# Reading a minibinder's interface with a DUF6950 protein

The target is a DUF6950 domain-containing protein from Rhodobacterales, or possibly one domain of it: MTIAPERRPDWRERLRTYVLSNLSVPFRPGQHDCALFVAGAVREMTGHDFGKGWRGKYRSIKAGEALAQERGYDDHEAIFSRHLDPVEPSFARVGDVAAVETEAGTALGIVQGEAVYVLHVGGMAIVPREQMTRAYRV

The starting design is a 66-residue minibinder with two helices: GEESEEAVTREEIVRAIIEADEEYAEEYVEEAEARGDEAKVRRIRRRYREFYRFALRLLRRLRRRQ

Predicted structure:
Amino acid sequence: MTIAPERRPDWRERLRTYVLSNLSVPFRPGQHDCALFVAGAVREMTGHDFGKGWRGKYRSIKAGEALAQERGYDDHEAIFSRHLDPVEPSFARVGDVAAVETEAGTALGIVQGEAVYVLHVGGMAIVPREQMTRAYRV
Amino acid sequence: GEESEEAVTREEIVRAIIEADEEYAEEYVEEAEARGDEAKVRRIRRRYREFYRFALRLLRRLRRRQ
């Protein structure tokens, strides 16, 4: 079932402010993690909050994974992939949701030009867009 | 170490966003100029300047954290 959230007229300004305002916020499962960073960015751009019902519901990475399985999601990527149209990574644009495969599993981020911004346990990281394997239109 | 690496990454993000915002501001100005909407041009340029000042202050704080 596809949700087609509509970008607000000032989505670019909201996204840039969101990213910069959260650069120094520490990784905290269930409050500020790779999926919830992405959900917050989408909320700022569109008003639609994929993180609703998840924030404050888990306090560790393992608990978040268990909660996703309990709710019938294979992983946190499915929160986005079930509801957003896929787009070829080469056509992904600023603000689209990106998936990057790592040794630790799927990392989610937001496309920003030649990079994907990913929040991981060590903080915000820049990942080259070439490492994006899947993308979803916002 | 780790704080040094995080600070470099954060600075890179701020610089990349400044560059992207500058590109978008130019696009918005061009669109507004095509319409003859000078008030909108001034508004776009004011917003860009305000954001740029905010971003520069953030860069200075990131560089001074040691």

The target's site has a helical part, with charged R12, E13 and R16 beside hydrophobic V19, L20 and L23. Neighbouring strands supply Q112, Y117, M124 and I126.

Every structure and effect here comes from computational prediction, not measurement. Each candidate adds mutations to the parent sequence, the best binder so far, and replaces it only by doing better.

## Along the binder's helices

The starting binder has no reliable placement on the target, so its contacts are unknown. What does E12M/Y24D/R47L do to binding? It is predicted to weaken it. This candidate cannot be placed reliably either, which leaves the cause open.

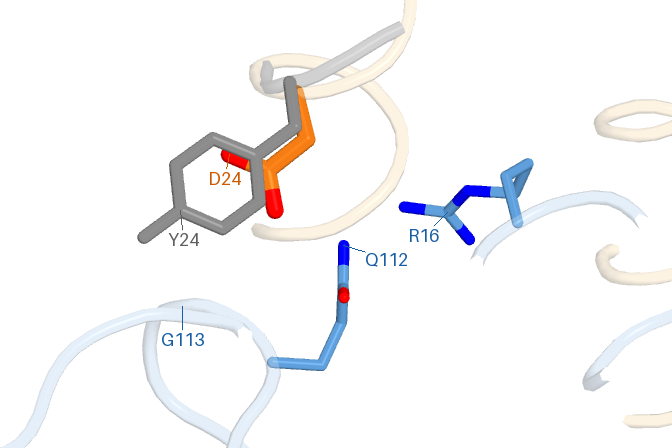
Y24D near target R16, Q112 and G113, with the old binder laid onto the new pose, the old side chain gray, the new one orange and target residues blue. The close-ups each come from a single predicted structure, whose polar contacts are dashed; the text counts only contacts that most of the models share.

Should we expect E6M/R47Y, one mutation in each helix, to leave binding intact or change it? Change it, for the worse, according to the prediction. Two charges give way to neutral side chains, but no trustworthy pose emerges to explain the loss.

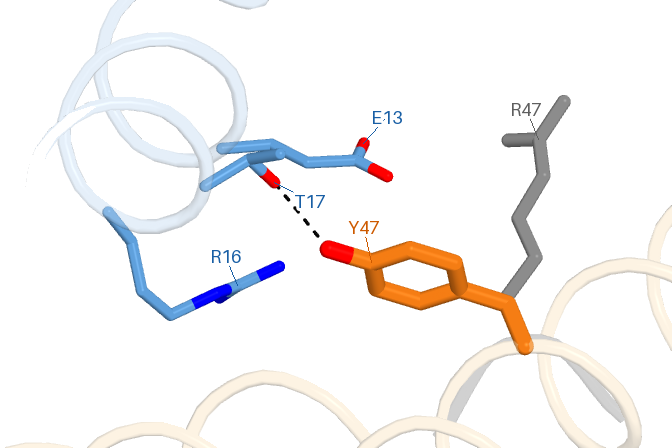
R47Y near target E13, R16 and T17, with the old binder laid onto the new pose.

Does E12A/V14M/D21Y, all in helix 1, strengthen the binder's hold? No, predicted binding gets weaker. Placement is still uncertain, and the starting design remains the parent sequence.

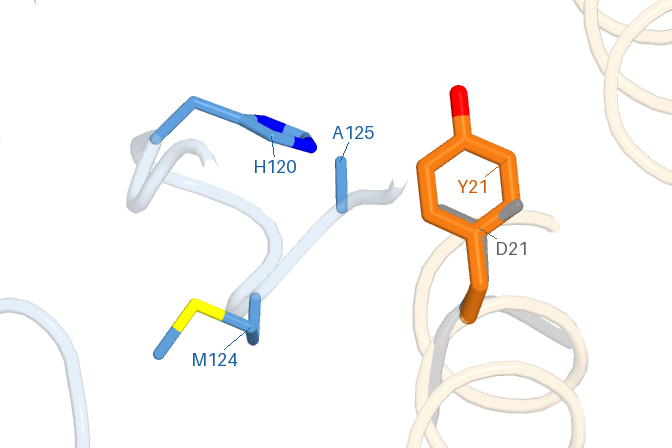
D21Y near target H120, M124 and A125, with the old binder laid onto the new pose.

What does A16R/I17L/D21E do, again at helix 1 positions with no known contacts? It strengthens predicted binding and becomes the parent sequence. A well-defined pose appears: binder R16 rests on target I126, binder L17 meets target V19 and L20, and binder E21 forms a salt bridge with target R16. Leucine may suit the hydrophobic patch, and glutamate reaches farther than aspartate, but none of the mutations can be credited alone.

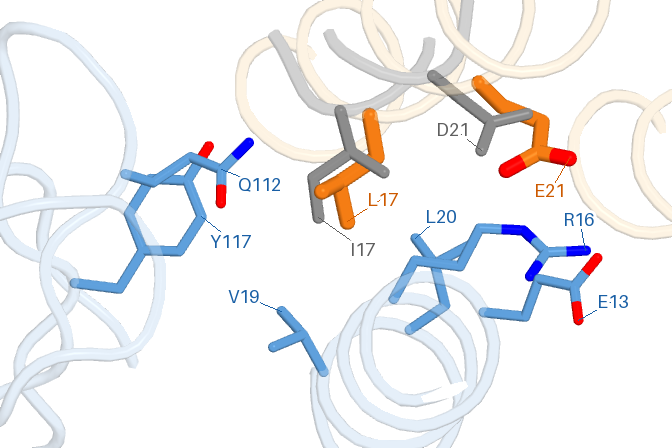
I17L/D21E beside target R16, V19, L20 and Y117.

## Helix 1 and the target's strands

Binder I13 nestles among target L23, Y117, M124 and I126, binder Y24 lies against target R12, and binder E22 has no lasting partner. Should we expect I13V/E22Q/Y24E to leave binding intact? No, the prediction changes for the worse. The pose becomes uncertain, possibly because valine, one carbon smaller than isoleucine, underfills that hydrophobic cluster.

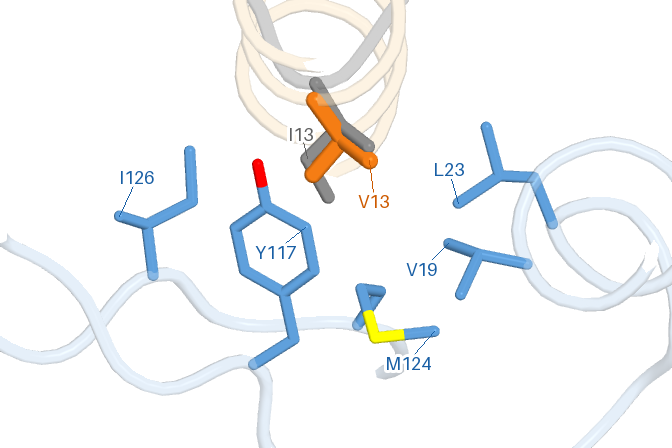
I13V among target L23, Y117, M124 and I126.

Neither binder G1, at the chain's tip, nor A32, in helix 1, keeps contact with the target. Does G1S/A32L strengthen the hold? Yes, predicted binding improves, and both mutations are kept. The new residues make no steady contact either, so the interface does not explain the gain.

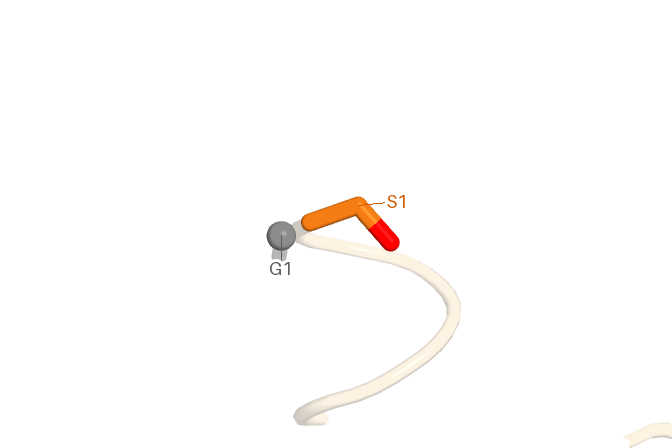
G1S, with no target residue close enough to draw.

Binder R10, V14 and R16 touch target L23, L20 and I126, respectively. What does R10I/V14W/R16M do to binding? It greatly weakens it in the model. No dependable pose remains. Tryptophan may be too bulky for valine's place, though losing the arginines could also matter.

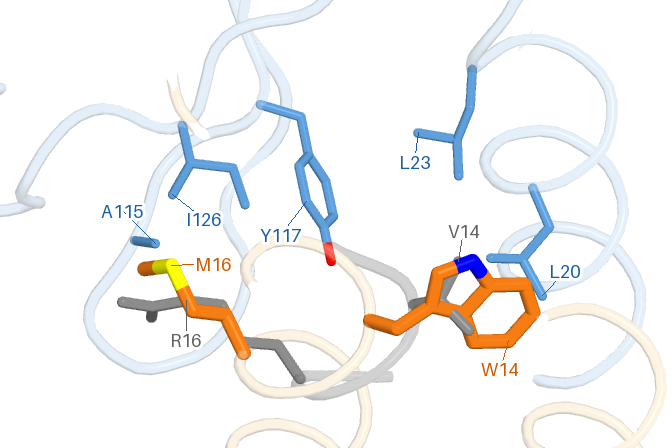
R16M/V14W near target L20, L23, Y117 and I126.

Binder T9 leans on target I126, while binder Y28 and Y48 have no steady target partners. Should we expect T9V/Y28V/Y48M to change binding? Yes, it is predicted to improve, giving a new parent sequence. Binder V9 keeps the same contact, and the other two gain none. Replacing threonine's hydroxyl with a methyl plausibly suits a hydrophobic neighbour, although that mutation is not tested alone.

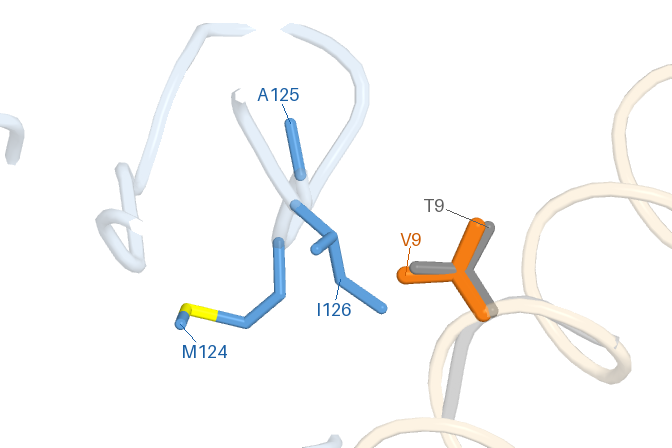
T9V beside target M124, A125 and I126.

Binder R16 rests on target I126, binder A20 grazes target Q112, and binder L62 brushes target L23 and S24. Does R16L/A20F/L62V tighten the hold? No, modelled binding gets much weaker. The placement is no longer reliable. Both candidates that replace binder R16 with a hydrophobic residue fare badly, hinting that arginine is useful there, but a rigid ring at position 20 might also crowd the site.

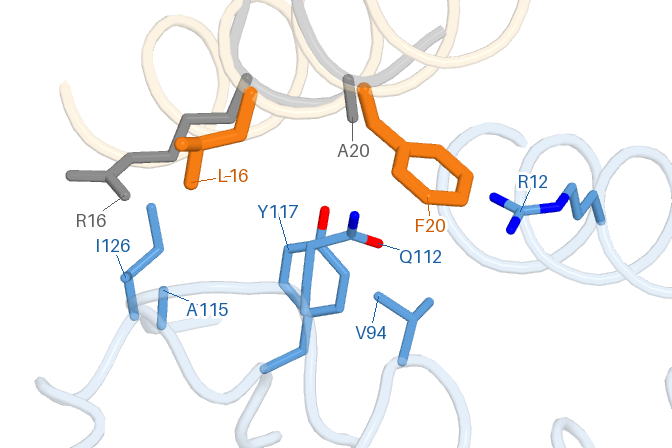
R16L/A20F near target V94, Q112, Y117 and I126.

## Around target R16

Binder E21 pairs with target R16. In helix 2, binder R47 just reaches target E13, and binder L62 skims target L23 and S24. What does E21R/R47Q/L62F do to binding? It sharply weakens predicted binding. The pose is unresolved, and a likely contributor is the charge reversal, which would put arginine opposite arginine.

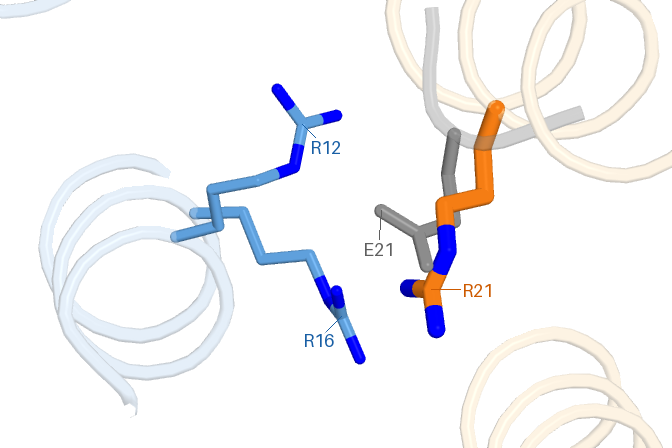
E21R near target R12 and R16, with the candidate laid onto the parent's pose.

Should we expect I13M/E21Y, at the binder's contact with the hydrophobic cluster and its salt bridge to target R16, to leave binding intact? No, it is predicted to become far worse. The binder loses its clear placement. Tyrosine cannot supply the negative charge, and flexible methionine may fit less snugly than branched isoleucine.

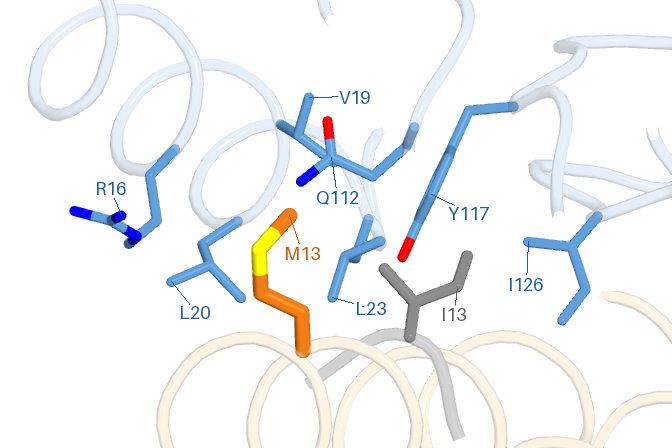
I13M among target V19, L23, Y117 and I126.

Does E12Y/I13V/E21W strengthen the hold, changing those same positions plus binder E12, which touches target I126? No, computed binding falls steeply. There is no reliable pose to inspect, but every replacement of binder E21 has now accompanied a large loss, suggesting that its charge matters.

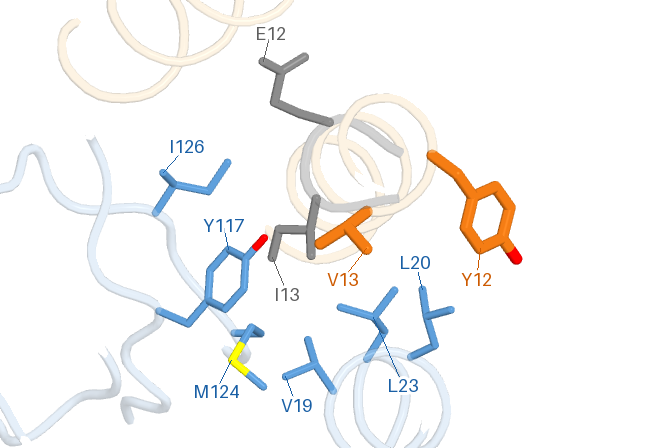
I13V/E12Y near target L23, Y117, M124 and I126.

Binder E6 grazes target G122, binder R10 lies along target L23 and S24, and binder F51 covers target R16 and L20. What does E6K/R10P/F51Y do to binding? It is predicted to weaken it greatly. The pose becomes doubtful. Proline may disrupt helix 1, and tyrosine would bring a polar hydroxyl toward a partly hydrophobic surface.

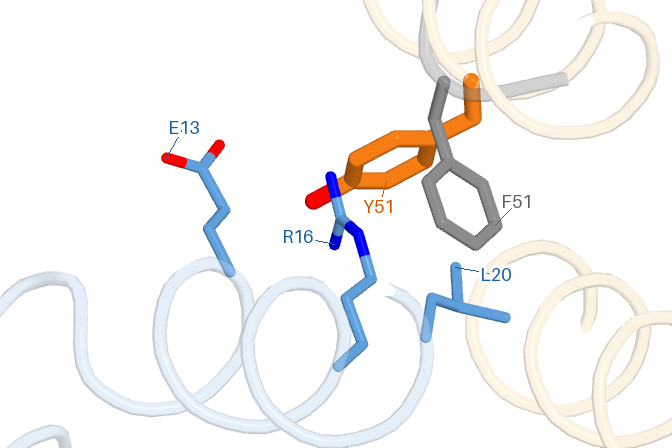
F51Y near target E13, R16 and L20, with the candidate laid onto the parent's pose.

## Target Q112 and the neighbouring helix

Binder A20 scarcely reaches target Q112, and binder R43 and R65 make no lasting target contact. Should we expect A20L/R43Y/R65A to change binding? Yes, for the better in the prediction, and all three carry forward. Binder L20 now sits against target Q112, while the other two remain unengaged. Binder L17 gives up its own contact with target Q112, and binder E21 gains one with target R12. Leucine may fill space that alanine leaves empty, with more flexibility than the phenylalanine tried earlier.

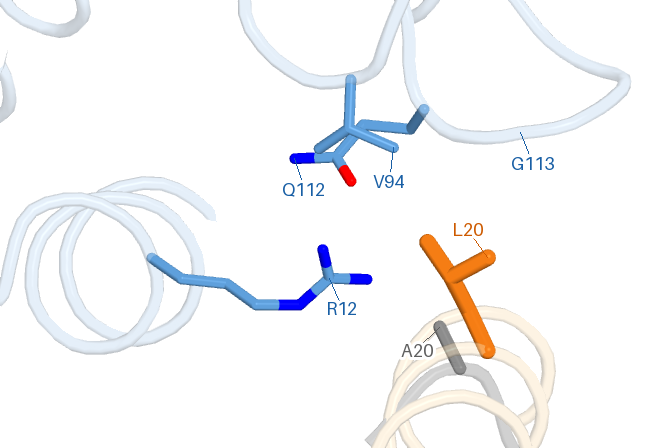
A20L beside target R12, V94, Q112 and G113.

Binder R10 hydrogen-bonds to the backbone of target L23, binder Y24 rests on target R12, and binder R47 forms a salt bridge with target E13. Does R10K/Y24F/R47K strengthen the hold? No, predicted binding gets much weaker. Binder F24 and K47 keep those contacts, but K10 shifts its hydrogen bond to target S24, and binder E21 no longer lies against target R12. Even conservative mutations, it seems, can upset the geometry of polar contacts.

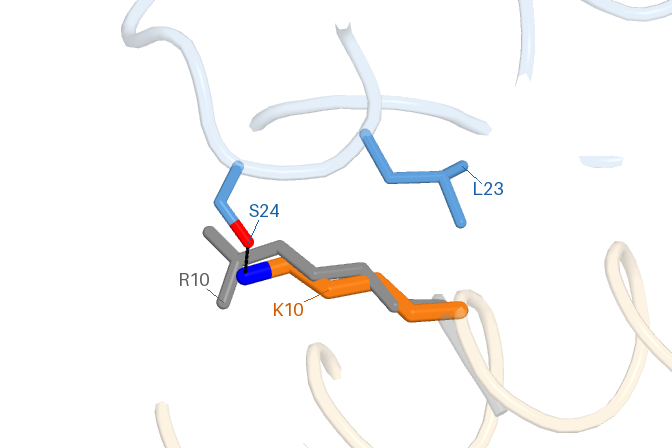
R10K beside target L23 and S24.

With binder Y24 on target R12 and binder L58 on target L20, what does Y24E/L58F do? It greatly weakens modelled binding. Binder E24 adds a salt bridge to target R16, binder F58 also reaches target L23, and binder L17 trades target Y117 for R16. However, binder E21 loses its packing and salt bridge with target R12. The two glutamates may compete for the same arginines, so new contacts need not mean a better interface.

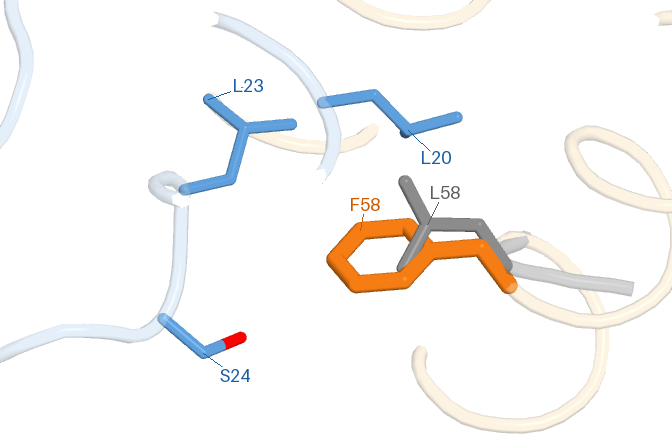
L58F near target L20, L23 and S24.

Binder L17 fits against target V19, L20 and Y117, and binder Y24 still meets target R12. Should we expect L17F/Y24F to leave binding intact? No, a large loss is predicted. The placement becomes unreliable. Because an earlier candidate with Y24F keeps its pose, crowding by the ring at position 17 is a reasonable suspect, although the missing hydroxyl could hurt both candidates.

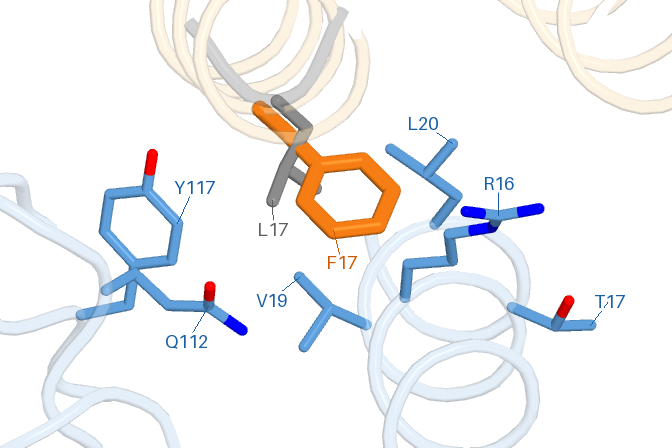
L17F near target V19, L20 and Y117, with the candidate laid onto the parent's pose.

Binder E27, in helix 1, and V41, in helix 2, have no steady target partners. Does E27R/V41A strengthen the hold? Yes, predicted binding improves, and this becomes the parent sequence. Neither new residue engages the target. Binder L17 again trades target Y117 for R16, but that shift also accompanies a loss above, so the gain is unexplained.

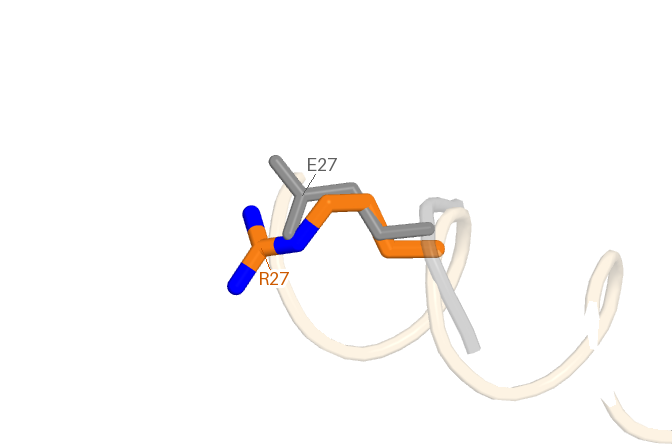
E27R, with no target residue close enough to draw.

## The whole interface

The best design combines A16R/I17L/D21E, G1S/A32L, T9V/Y28V/Y48M, A20L/R43Y/R65A and E27R/V41A. Its interface is confidently modelled, and its predicted binding is far better than the starting design's.

Its sequence is: SEESEEAVVREEIVRRLIELEEEYAERVVEELEARGDEAKARYIRRRMREFYRFALRLLRRLRRAQ

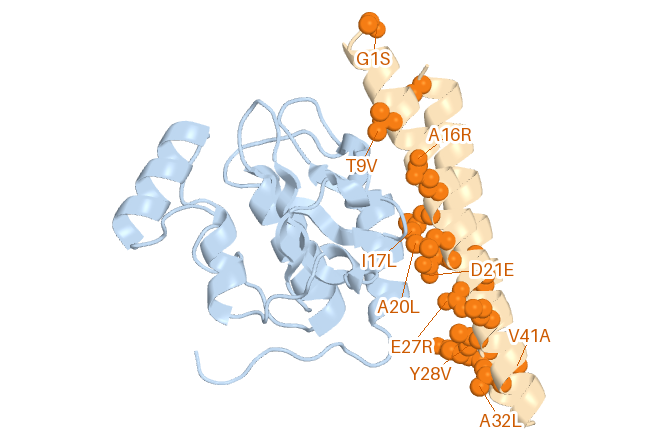
The final complex, with the target pale blue, the binder pale orange and side chains that differ from the start as orange spheres.

Since mutations come in groups, each position's preference is an inference. The predictions favor an aliphatic stripe along binder helix 1: V9 on target I126, I13 among target L23, Y117, M124 and I126, V14 and L17 around target L20, and binder L20 against target Q112. From helix 2, binder F51, F54 and L58 add hydrophobic cover over target L20.

Around that core, they favor well-placed polar side chains. Binder E21 bridges target R12 and R16, binder R47 pairs with target E13, and binder R10 hydrogen-bonds to the backbone of target L23. Binder Y24 lies on target R12, and binder R16 on target I126.

They disfavor candidates that put aromatic rings at binder positions 14, 17 or 20, replace I13, R16 or Y24, remove the negative charge at 21, or exchange R10 for proline, isoleucine or even lysine.